# Nanobody recognition of an archaeal methyltransferase

The target is an archaeal SAM-dependent methyltransferase. Its site consists mostly of loops, where aliphatic side chains and prolines lie among polar groups.

Target sequence: MPDEIATLYRIGTVVSVEGDLSTIRVEPDYVDGLYRIDTADYLDILFWIPLDRGVLRVHPHGDPERKLRGVFSTRSPVRPNPIGLTRVKLVSHDGATIVVRGLDALIDTAVVDIKIGEGPTHGN

Starting nanobody: QVQLQESGGGLVQAGGSLRLSCAASGSDLNFLYETWYRQAPGKQREWVATMVNGEYILYASSVEGRFTLSRDNAKNTVYLQMNSLKPEDTAVYYCNLVSRKGNYWGQGTQVTVSS

Here is the predicted structure of the unmutated complex.
């Protein structure tokens, strides 16, 4: 039996997808968390992946190393907590919404956290 | 909107082979994940294999080496080649395709492996 340790809150939702852009609407209780978000060029979006699985070992096929690996040594979405993490470009912010480029998430996906990212090729 | 058509199931003797197909039709057929699940009566749905962004393929350890996931991009069809079938592979197999715009499920196709 898995040990439940905390409640995750949906802090936002992917509400539209158009081209390579996604719009995230932050839930009313968390909108203040976007204060000064527009000072960032890049964000890390943490979201819940809609795969029905808790497998601990997988065989990556098409990976140059095709040996059995533990899921934590991979970026496999098939894992106990299917949390996606994607670095995106912040395009715009207006009120409760942000528009980002490069998010590989399904519309209606729950966003569980947003963090400032450093640029795509350089750290600080 | 996307529709899925699963096919290729049936009855086969242990040690035999089947190829399942999942044909997608409609608009916006760019999938993030293409997955097969299976569910035997009275059991929870079990993950079988996933293709991620059309590039990486992951298999459950119970099917590795026996099942092969592939895709024909021209036909928008995902295949699960199932070799060396065992009675414990008996289940309804479900195709699940996830794009940025939708999460689509097939109706299921029965695979029965007789001993």
């Amino acid at each position: 039996m898995p040990d439940e340790i905390a409640t995750l809150y949906r802090i936002g939702t992917v509400v539209s997808v158009e081209g390579d852009l996604s719009t995230i609407r932050v839930e009313p209780d968390y909108v203040d968390g976007l204060y000064r978000i527009d000072t960032a060029d890049y964000l890390d979006i943490l979201f819940w992946i809609p795969l029905d699985r808790g497998v601990l070992r997988v065989h990556p096929h098409g990976d140059p190393e095709r040996k059995l690996r533990g899921v934590f040594s991979t970026r496999s979405p098939v894992r106990p907590n299917p949390i996606g993490l994607t670095r995106v470009k912040l395009v715009s912010h207006d009120g409760a919404t942000i528009v980002v480029r490069g998010l590989d998430a399904l519309i209606d996906t729950a966003v569980v956290d947003i963090k400032i990212g450093e640029g795509p090729t350089h750290g600080n | 909107q996307v529709q899925l058509q699963e096919s290729g199931g049936g009855l086969v003797q242990a040690g035999g082979s089947l190829r399942l197909s999942c044909a997608a039709s409609g608009s916006d057929l760019n999938f993030l994940y293409e997955t097969w699940y299976r569910q035997a009566p009275g059991k929870q749905r079990e993950w079988v294999a996933t293709m991620v962004n059309g590039e990486y393929i992951l298999y459950a350890s119970s099917v590795e080496g026996r099942f092969t996931l592939s895709r024909d991009n021209a036909k928008n069809t995902v295949y699960l080649q199932m070799n060396s079938l065992k009675p414990e592979d008996t289940a309804v197999y479900y195709c699940n395709l996830v794009s940025r715009k939708g999460n689509y499920w097939g109706q299921g196709t029965q695979v029965t492996v007789s001993s």

Every structure and binding outcome here is computed, not measured. Residues are numbered sequentially along each chain, without an antibody numbering scheme. Each variant is made from, and compared with, the best design so far, called the parent sequence.

## Leucine in place of Tyr33, threonine in place of Ser99

Taken together, these replacements are predicted to disfavor binding. In the parent sequence, Tyr33 of CDR1 rests against target Ile49 and Leu51, while Ser99 of CDR3 grazes target Leu106. The variant cannot be placed reliably. Leucine may cover the hydrophobic patch less well than a ring, though either replacement could be responsible.

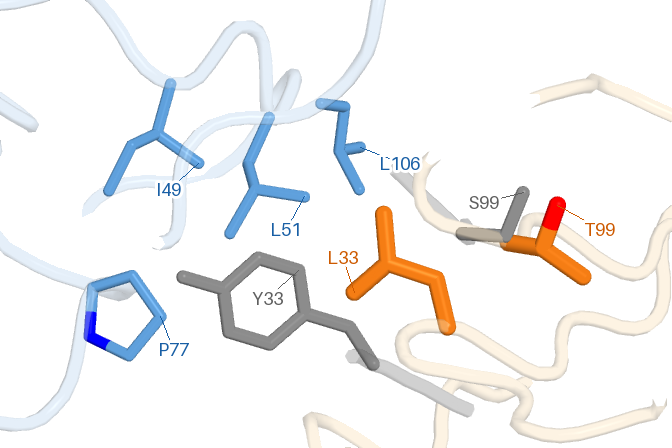
Leucine in place of Tyr33 and threonine in place of Ser99, with old side chains gray, new ones orange, and target Ile49, Leu51, Pro77 and Leu106 blue. Dashes in these pictures mark polar contacts in a single prediction; the text follows the consensus of the predictions, so the two can differ.

## Phenylalanine in place of Leu32, histidine in place of Tyr56

The predicted result is poorer binding. Leu32 of CDR1 lies against target Asp104 and Ala105, and Tyr56 of CDR2 brushes target His61 and Gly62. The new contacts are uncertain, but a rigid ring may fit poorly in the space leucine occupies.

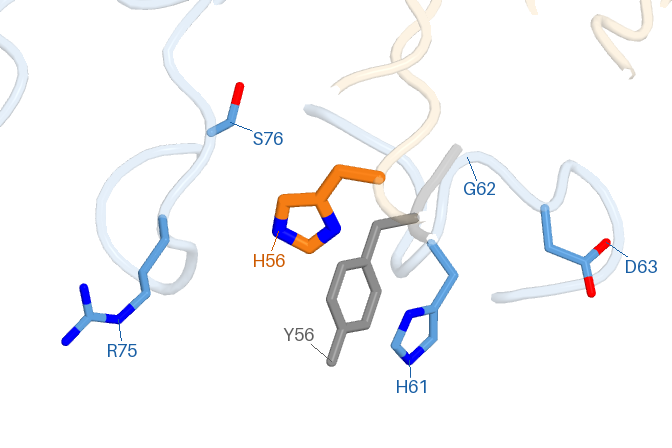
Histidine in place of Tyr56, near target His61, Gly62 and Arg75.

## Lysine in place of Asn96, tryptophan in place of Arg100

Following these CDR3 replacements, modelled binding is greatly reduced. Asn96 has no lasting target contact. Arg100, however, lies against target Val17 and Asp20 and hydrogen-bonds to Ser22 and the backbones of Gly19, Leu21 and Leu103, while its main chain pairs with target Ile107. No dependable pose emerges, plausibly because tryptophan cannot reproduce arginine's array of hydrogen-bond donors.

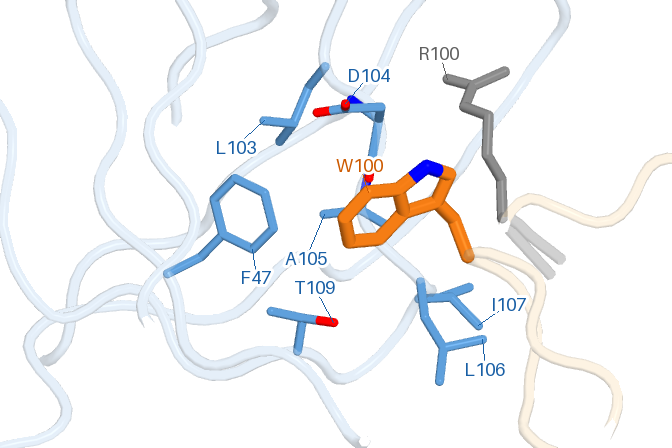
Tryptophan in place of Arg100, overlaid on the parent pose near target Leu103, Ala105 and Ile107.

## Methionine in place of Tyr33, glutamine in place of Leu58

This variant is expected to bind less tightly than the parent sequence. It removes the ring beside target Ile49 and Leu51 and puts a polar amide where Leu58 of CDR2 meets target Val58. Either hydrophobic contact may suffer, although the variant's geometry is unresolved.

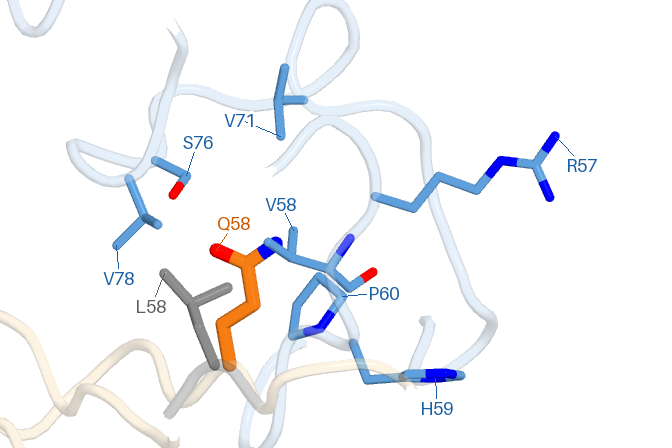
Glutamine in place of Leu58, overlaid on the parent pose near target Val58, Pro60 and Val78.

## Glutamate in place of Val52, lysine in place of Asn103

For predicted binding, this pair is essentially inconsequential. Glu52 in CDR2 keeps valine's contact with target Pro77 and adds a salt bridge to Arg53 and a hydrogen bond to Ser76. Lys103 in CDR3 leans on target Leu106, which asparagine only skimmed, and binder Tyr56 gains target Val58 and Pro60. The cost of stripping water from new charges may offset these gains. Neither replacement is kept.

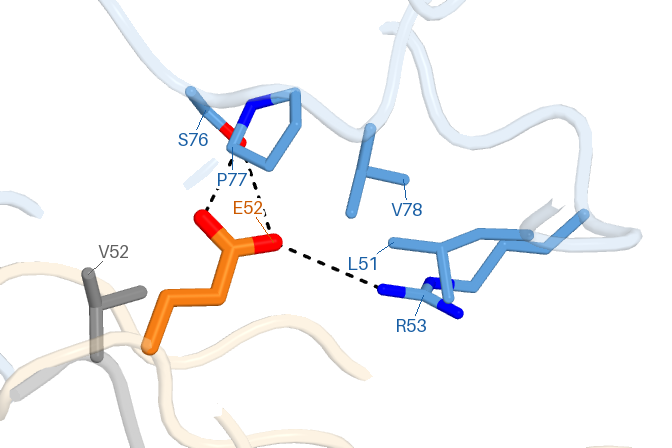
Glutamate in place of Val52, with target Arg53, Ser76 and Pro77.

## Tryptophan in place of Leu32, glycine in place of Lys101

In the model, this combination appears to disfavor binding. Tryptophan may crowd target Asp104 and Ala105, while glycine removes the CDR3 side chain that lay against target Val17. Without a trustworthy pose, both explanations remain tentative.

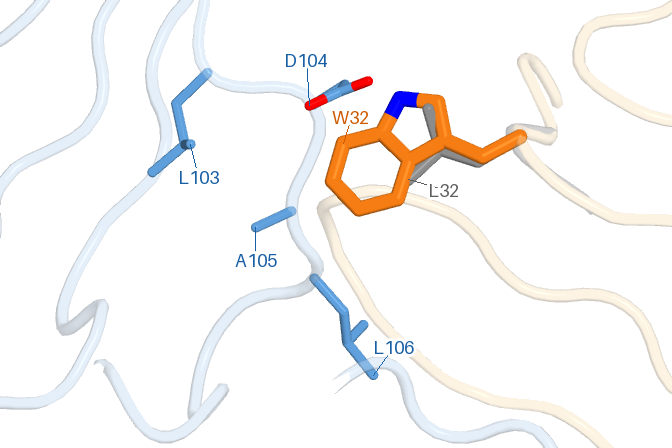
Tryptophan in place of Leu32, overlaid on the parent pose beside target Asp104 and Ala105.

## Aspartate in place of both Asn96 and Ser99

The computed outcome is weaker binding. Neither original residue engages the target appreciably, and the variant's placement is uncertain, so contacts do not explain the loss. Repulsion from the site's own aspartates is one possibility.

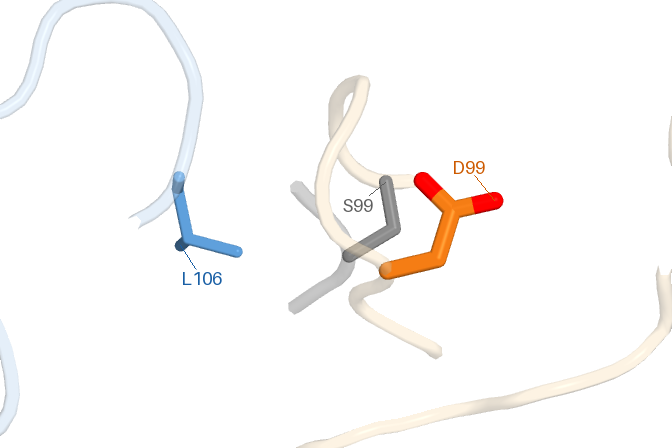
Aspartate in place of Ser99, beside target Leu106.

## Threonine in place of Tyr59, serine in place of Arg100

After these replacements, predicted binding is reduced, and no clear pose is found. Tyr59 of CDR2 makes only glancing contact with target His59. The likelier cause is serine, which is too short to span arginine's hydrogen-bond partners.

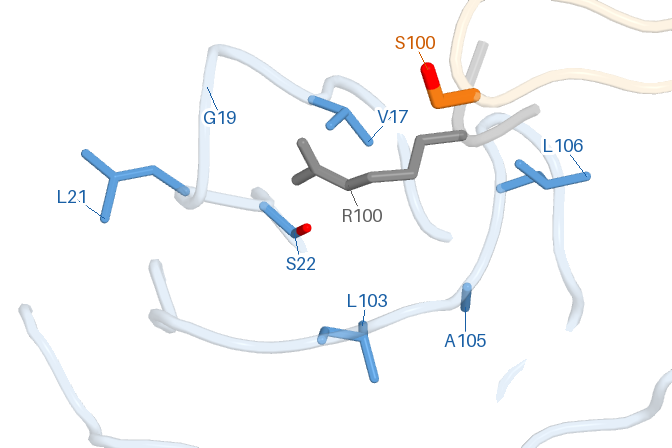
Serine in place of Arg100, among target Gly19, Leu21, Ser22 and Leu103.

## Serine in place of Leu32, tryptophan in place of Leu58

This variant is modelled as binding less tightly than the parent sequence. Its contacts cannot be assigned, but serine probably offers less surface to target Asp104 and Ala105, and tryptophan may be too bulky beside target Val58.

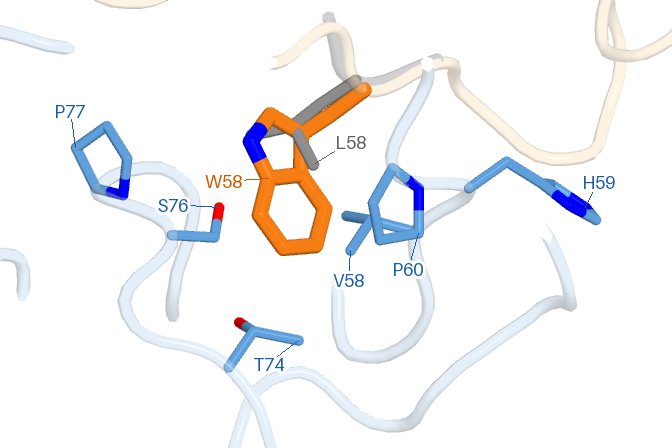
Tryptophan in place of Leu58, overlaid on the parent pose near target Val58, Pro60 and Ser76.

## Alanine in place of Leu58

For predicted binding, this single replacement is beneficial, and it is carried forward. Leucine touched target Val58, whereas alanine meets target Val78. Binder Tyr56 now reaches target Val58 and Pro60, and binder Ile57 forms a main-chain hydrogen bond with target His59, although framework Tyr37 loses target Asp52. The smaller side chain seems to let CDR2 settle closer to the target strand.

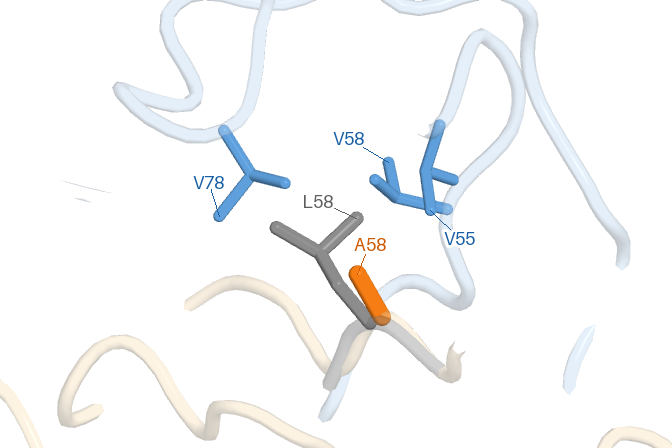
Alanine in place of Leu58, with the old binder overlaid on the new pose near target Val55, Val58 and Val78.

## Leucine in place of Val52, serine in place of Gly54

Together, these CDR2 replacements appear neutral for computed binding and are not retained. Position 52 trades target Pro77 for Val78, while position 54 still only grazes target His61. Binder Ala58 loses Val78, and binder Tyr33 and Trp47 lose target Leu51 and Asp52, respectively. The added bulk seems to rearrange packing without improving it.

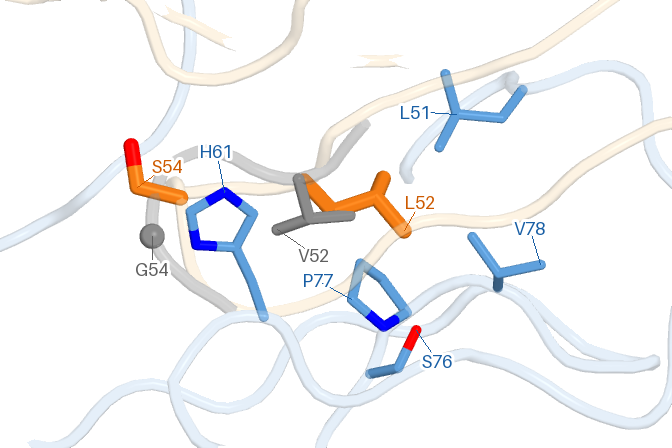
Leucine in place of Val52 and serine in place of Gly54, with target His61, Pro77 and Val78.

## Leucine in place of Ile57, arginine in place of Tyr59

The predicted result is improved binding, and this variant becomes the parent sequence. Leu57 keeps the main-chain bond to target His59 and also nestles against His59, Gly62 and Pro64. Arg59 hydrogen-bonds to that histidine, where tyrosine had rested against it. Binder Met51 gains target Gly62, and framework Thr68 gains target Pro64. Leucine branches farther from the backbone than isoleucine, which may suit this loop, but the two replacements' effects cannot be separated.

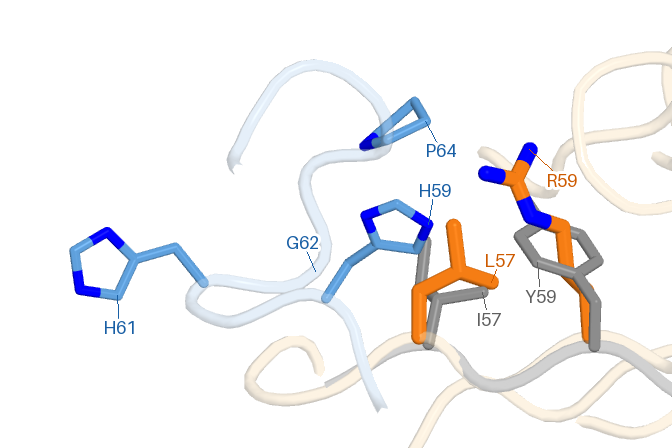
Leucine in place of Ile57 and arginine in place of Tyr59, with target His59, Gly62 and Pro64.

## Lysine in place of Tyr56, proline in place of Ala58

Following these replacements, predicted binding falls sharply. In the parent sequence, Tyr56 sits among target Val58, Pro60, Thr74, Arg75 and Ser76 and hydrogen-bonds to the Arg75 backbone. Lysine finds no stable partner. The binder shifts, and position 58 exchanges target Val78 for a main-chain bond to Gly62.

Binder Glu55 loses its backbone bonds to target His61 and Gly62, and binder Met51 loses Gly62. New contacts from framework Tyr37 and Trp47, to target Asp52 and Val78 respectively, apparently fail to compensate. Both the missing ring and proline's constrained backbone may unseat CDR2.

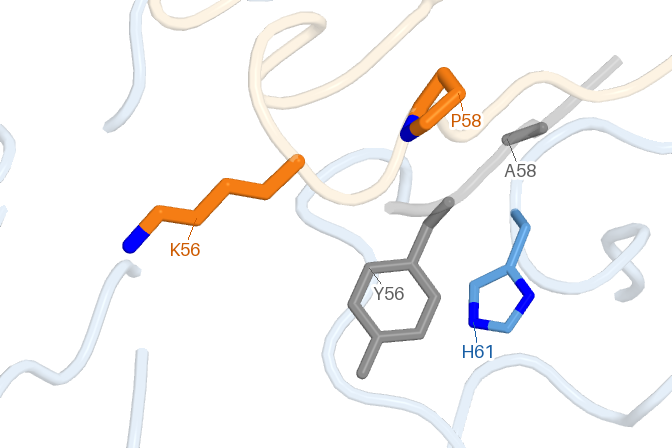
Lysine in place of Tyr56 and proline in place of Ala58, with the old binder overlaid on the new pose near target His61.

## Phenylalanine in place of Leu32, isoleucine in place of Leu57

This variant is expected to bind far less tightly than the parent sequence and has no well-defined pose. Phenylalanine may again fit poorly at target Asp104 and Ala105, while restoring isoleucine may forfeit packing against target His59, Gly62 and Pro64.

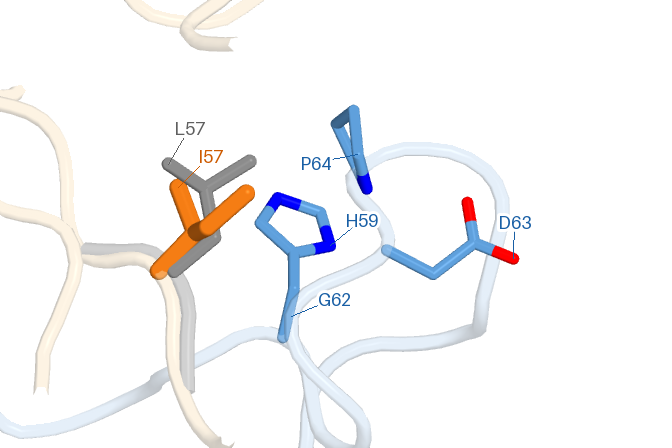
Isoleucine in place of Leu57, with target His59, Gly62 and Pro64.

## Isoleucine in place of Leu57, serine in place of Arg100

For modelled binding, this pair is very harmful. The new arrangement is uncertain, but two separate anchors are probably weakened at once: CDR2 packing near target Pro64 and the CDR3 hydrogen bonds around target Ser22.

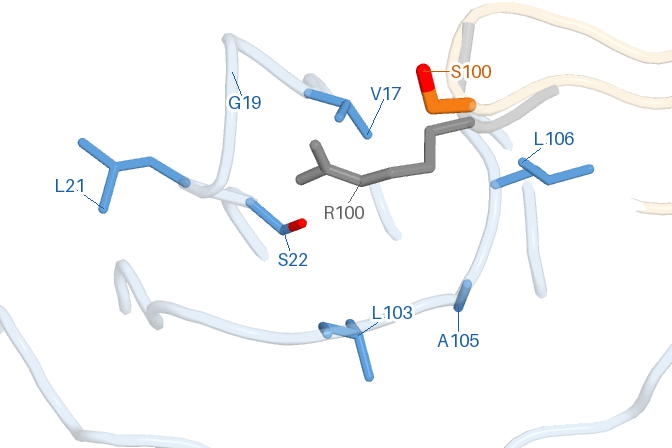
Serine in place of Arg100, with target Val17, Gly19, Ser22 and Leu103.

## Alanine in place of Val52, leucine in place of Arg59

Taken together, these replacements are predicted to favor binding, and both are kept. Ala52 preserves the contact with target Pro77 using less bulk. Leu59 gives up arginine's hydrogen bond and only brushes target Val55 and His59. Framework Glu64 now meets His59, and binder Thr50 reaches target Val78, while binder Tyr56 loses target Pro60. The benefit may therefore be indirect, arising as neighboring residues find room to approach.

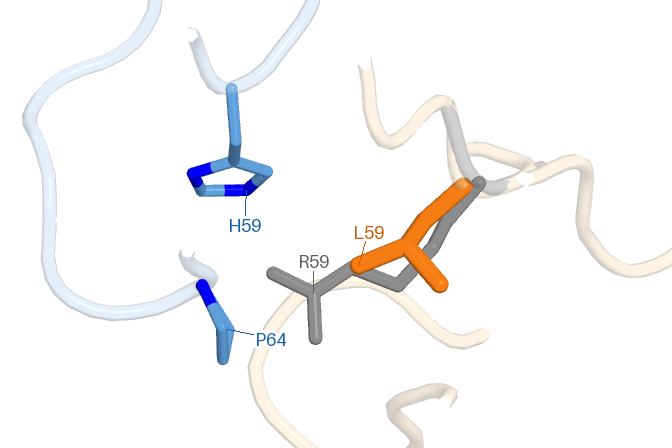
Leucine in place of Arg59, with target His59 and Pro64.

## What the target asks of a binder

The best design carries Ala52, Leu57, Ala58 and Leu59. It is predicted to bind far better than the starting nanobody, with moderate confidence in the modelled interface.

Final sequence: QVQLQESGGGLVQAGGSLRLSCAASGSDLNFLYETWYRQAPGKQREWVATMANGEYLALASSVEGRFTLSRDNAKNTVYLQMNSLKPEDTAVYYCNLVSRKGNYWGQGTQVTVSS

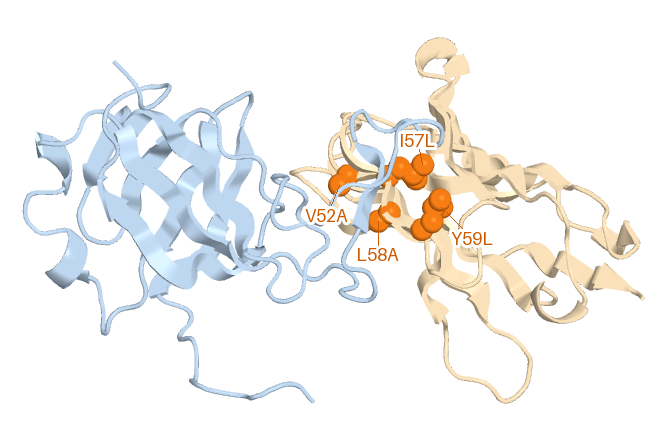
The final complex, with the target pale blue, the binder pale orange and side chains that differ from the start as orange spheres.

The predictions favor a binder with two anchors. In CDR3, arginine at 100 supplies long-reaching hydrogen-bond donors to target Ser22 and nearby backbone. In CDR2, the main chain at 55 and 57 pairs with the target between His59 and Gly62, supported by tyrosine at 56 and leucine at 57. Alanine is favored at 58, the only replacement tested alone, and at 52 when paired with leucine at 59. In CDR1, leucine at 32 and an aromatic ring at 33 provide further packing.

The predictions disfavor variants that remove Arg100 or Tyr56, resize Leu32, put a bulky, polar or proline residue at 58, or place aspartates at 96 and 99. Each of these cautions rests on paired replacements, so its individual weight is uncertain.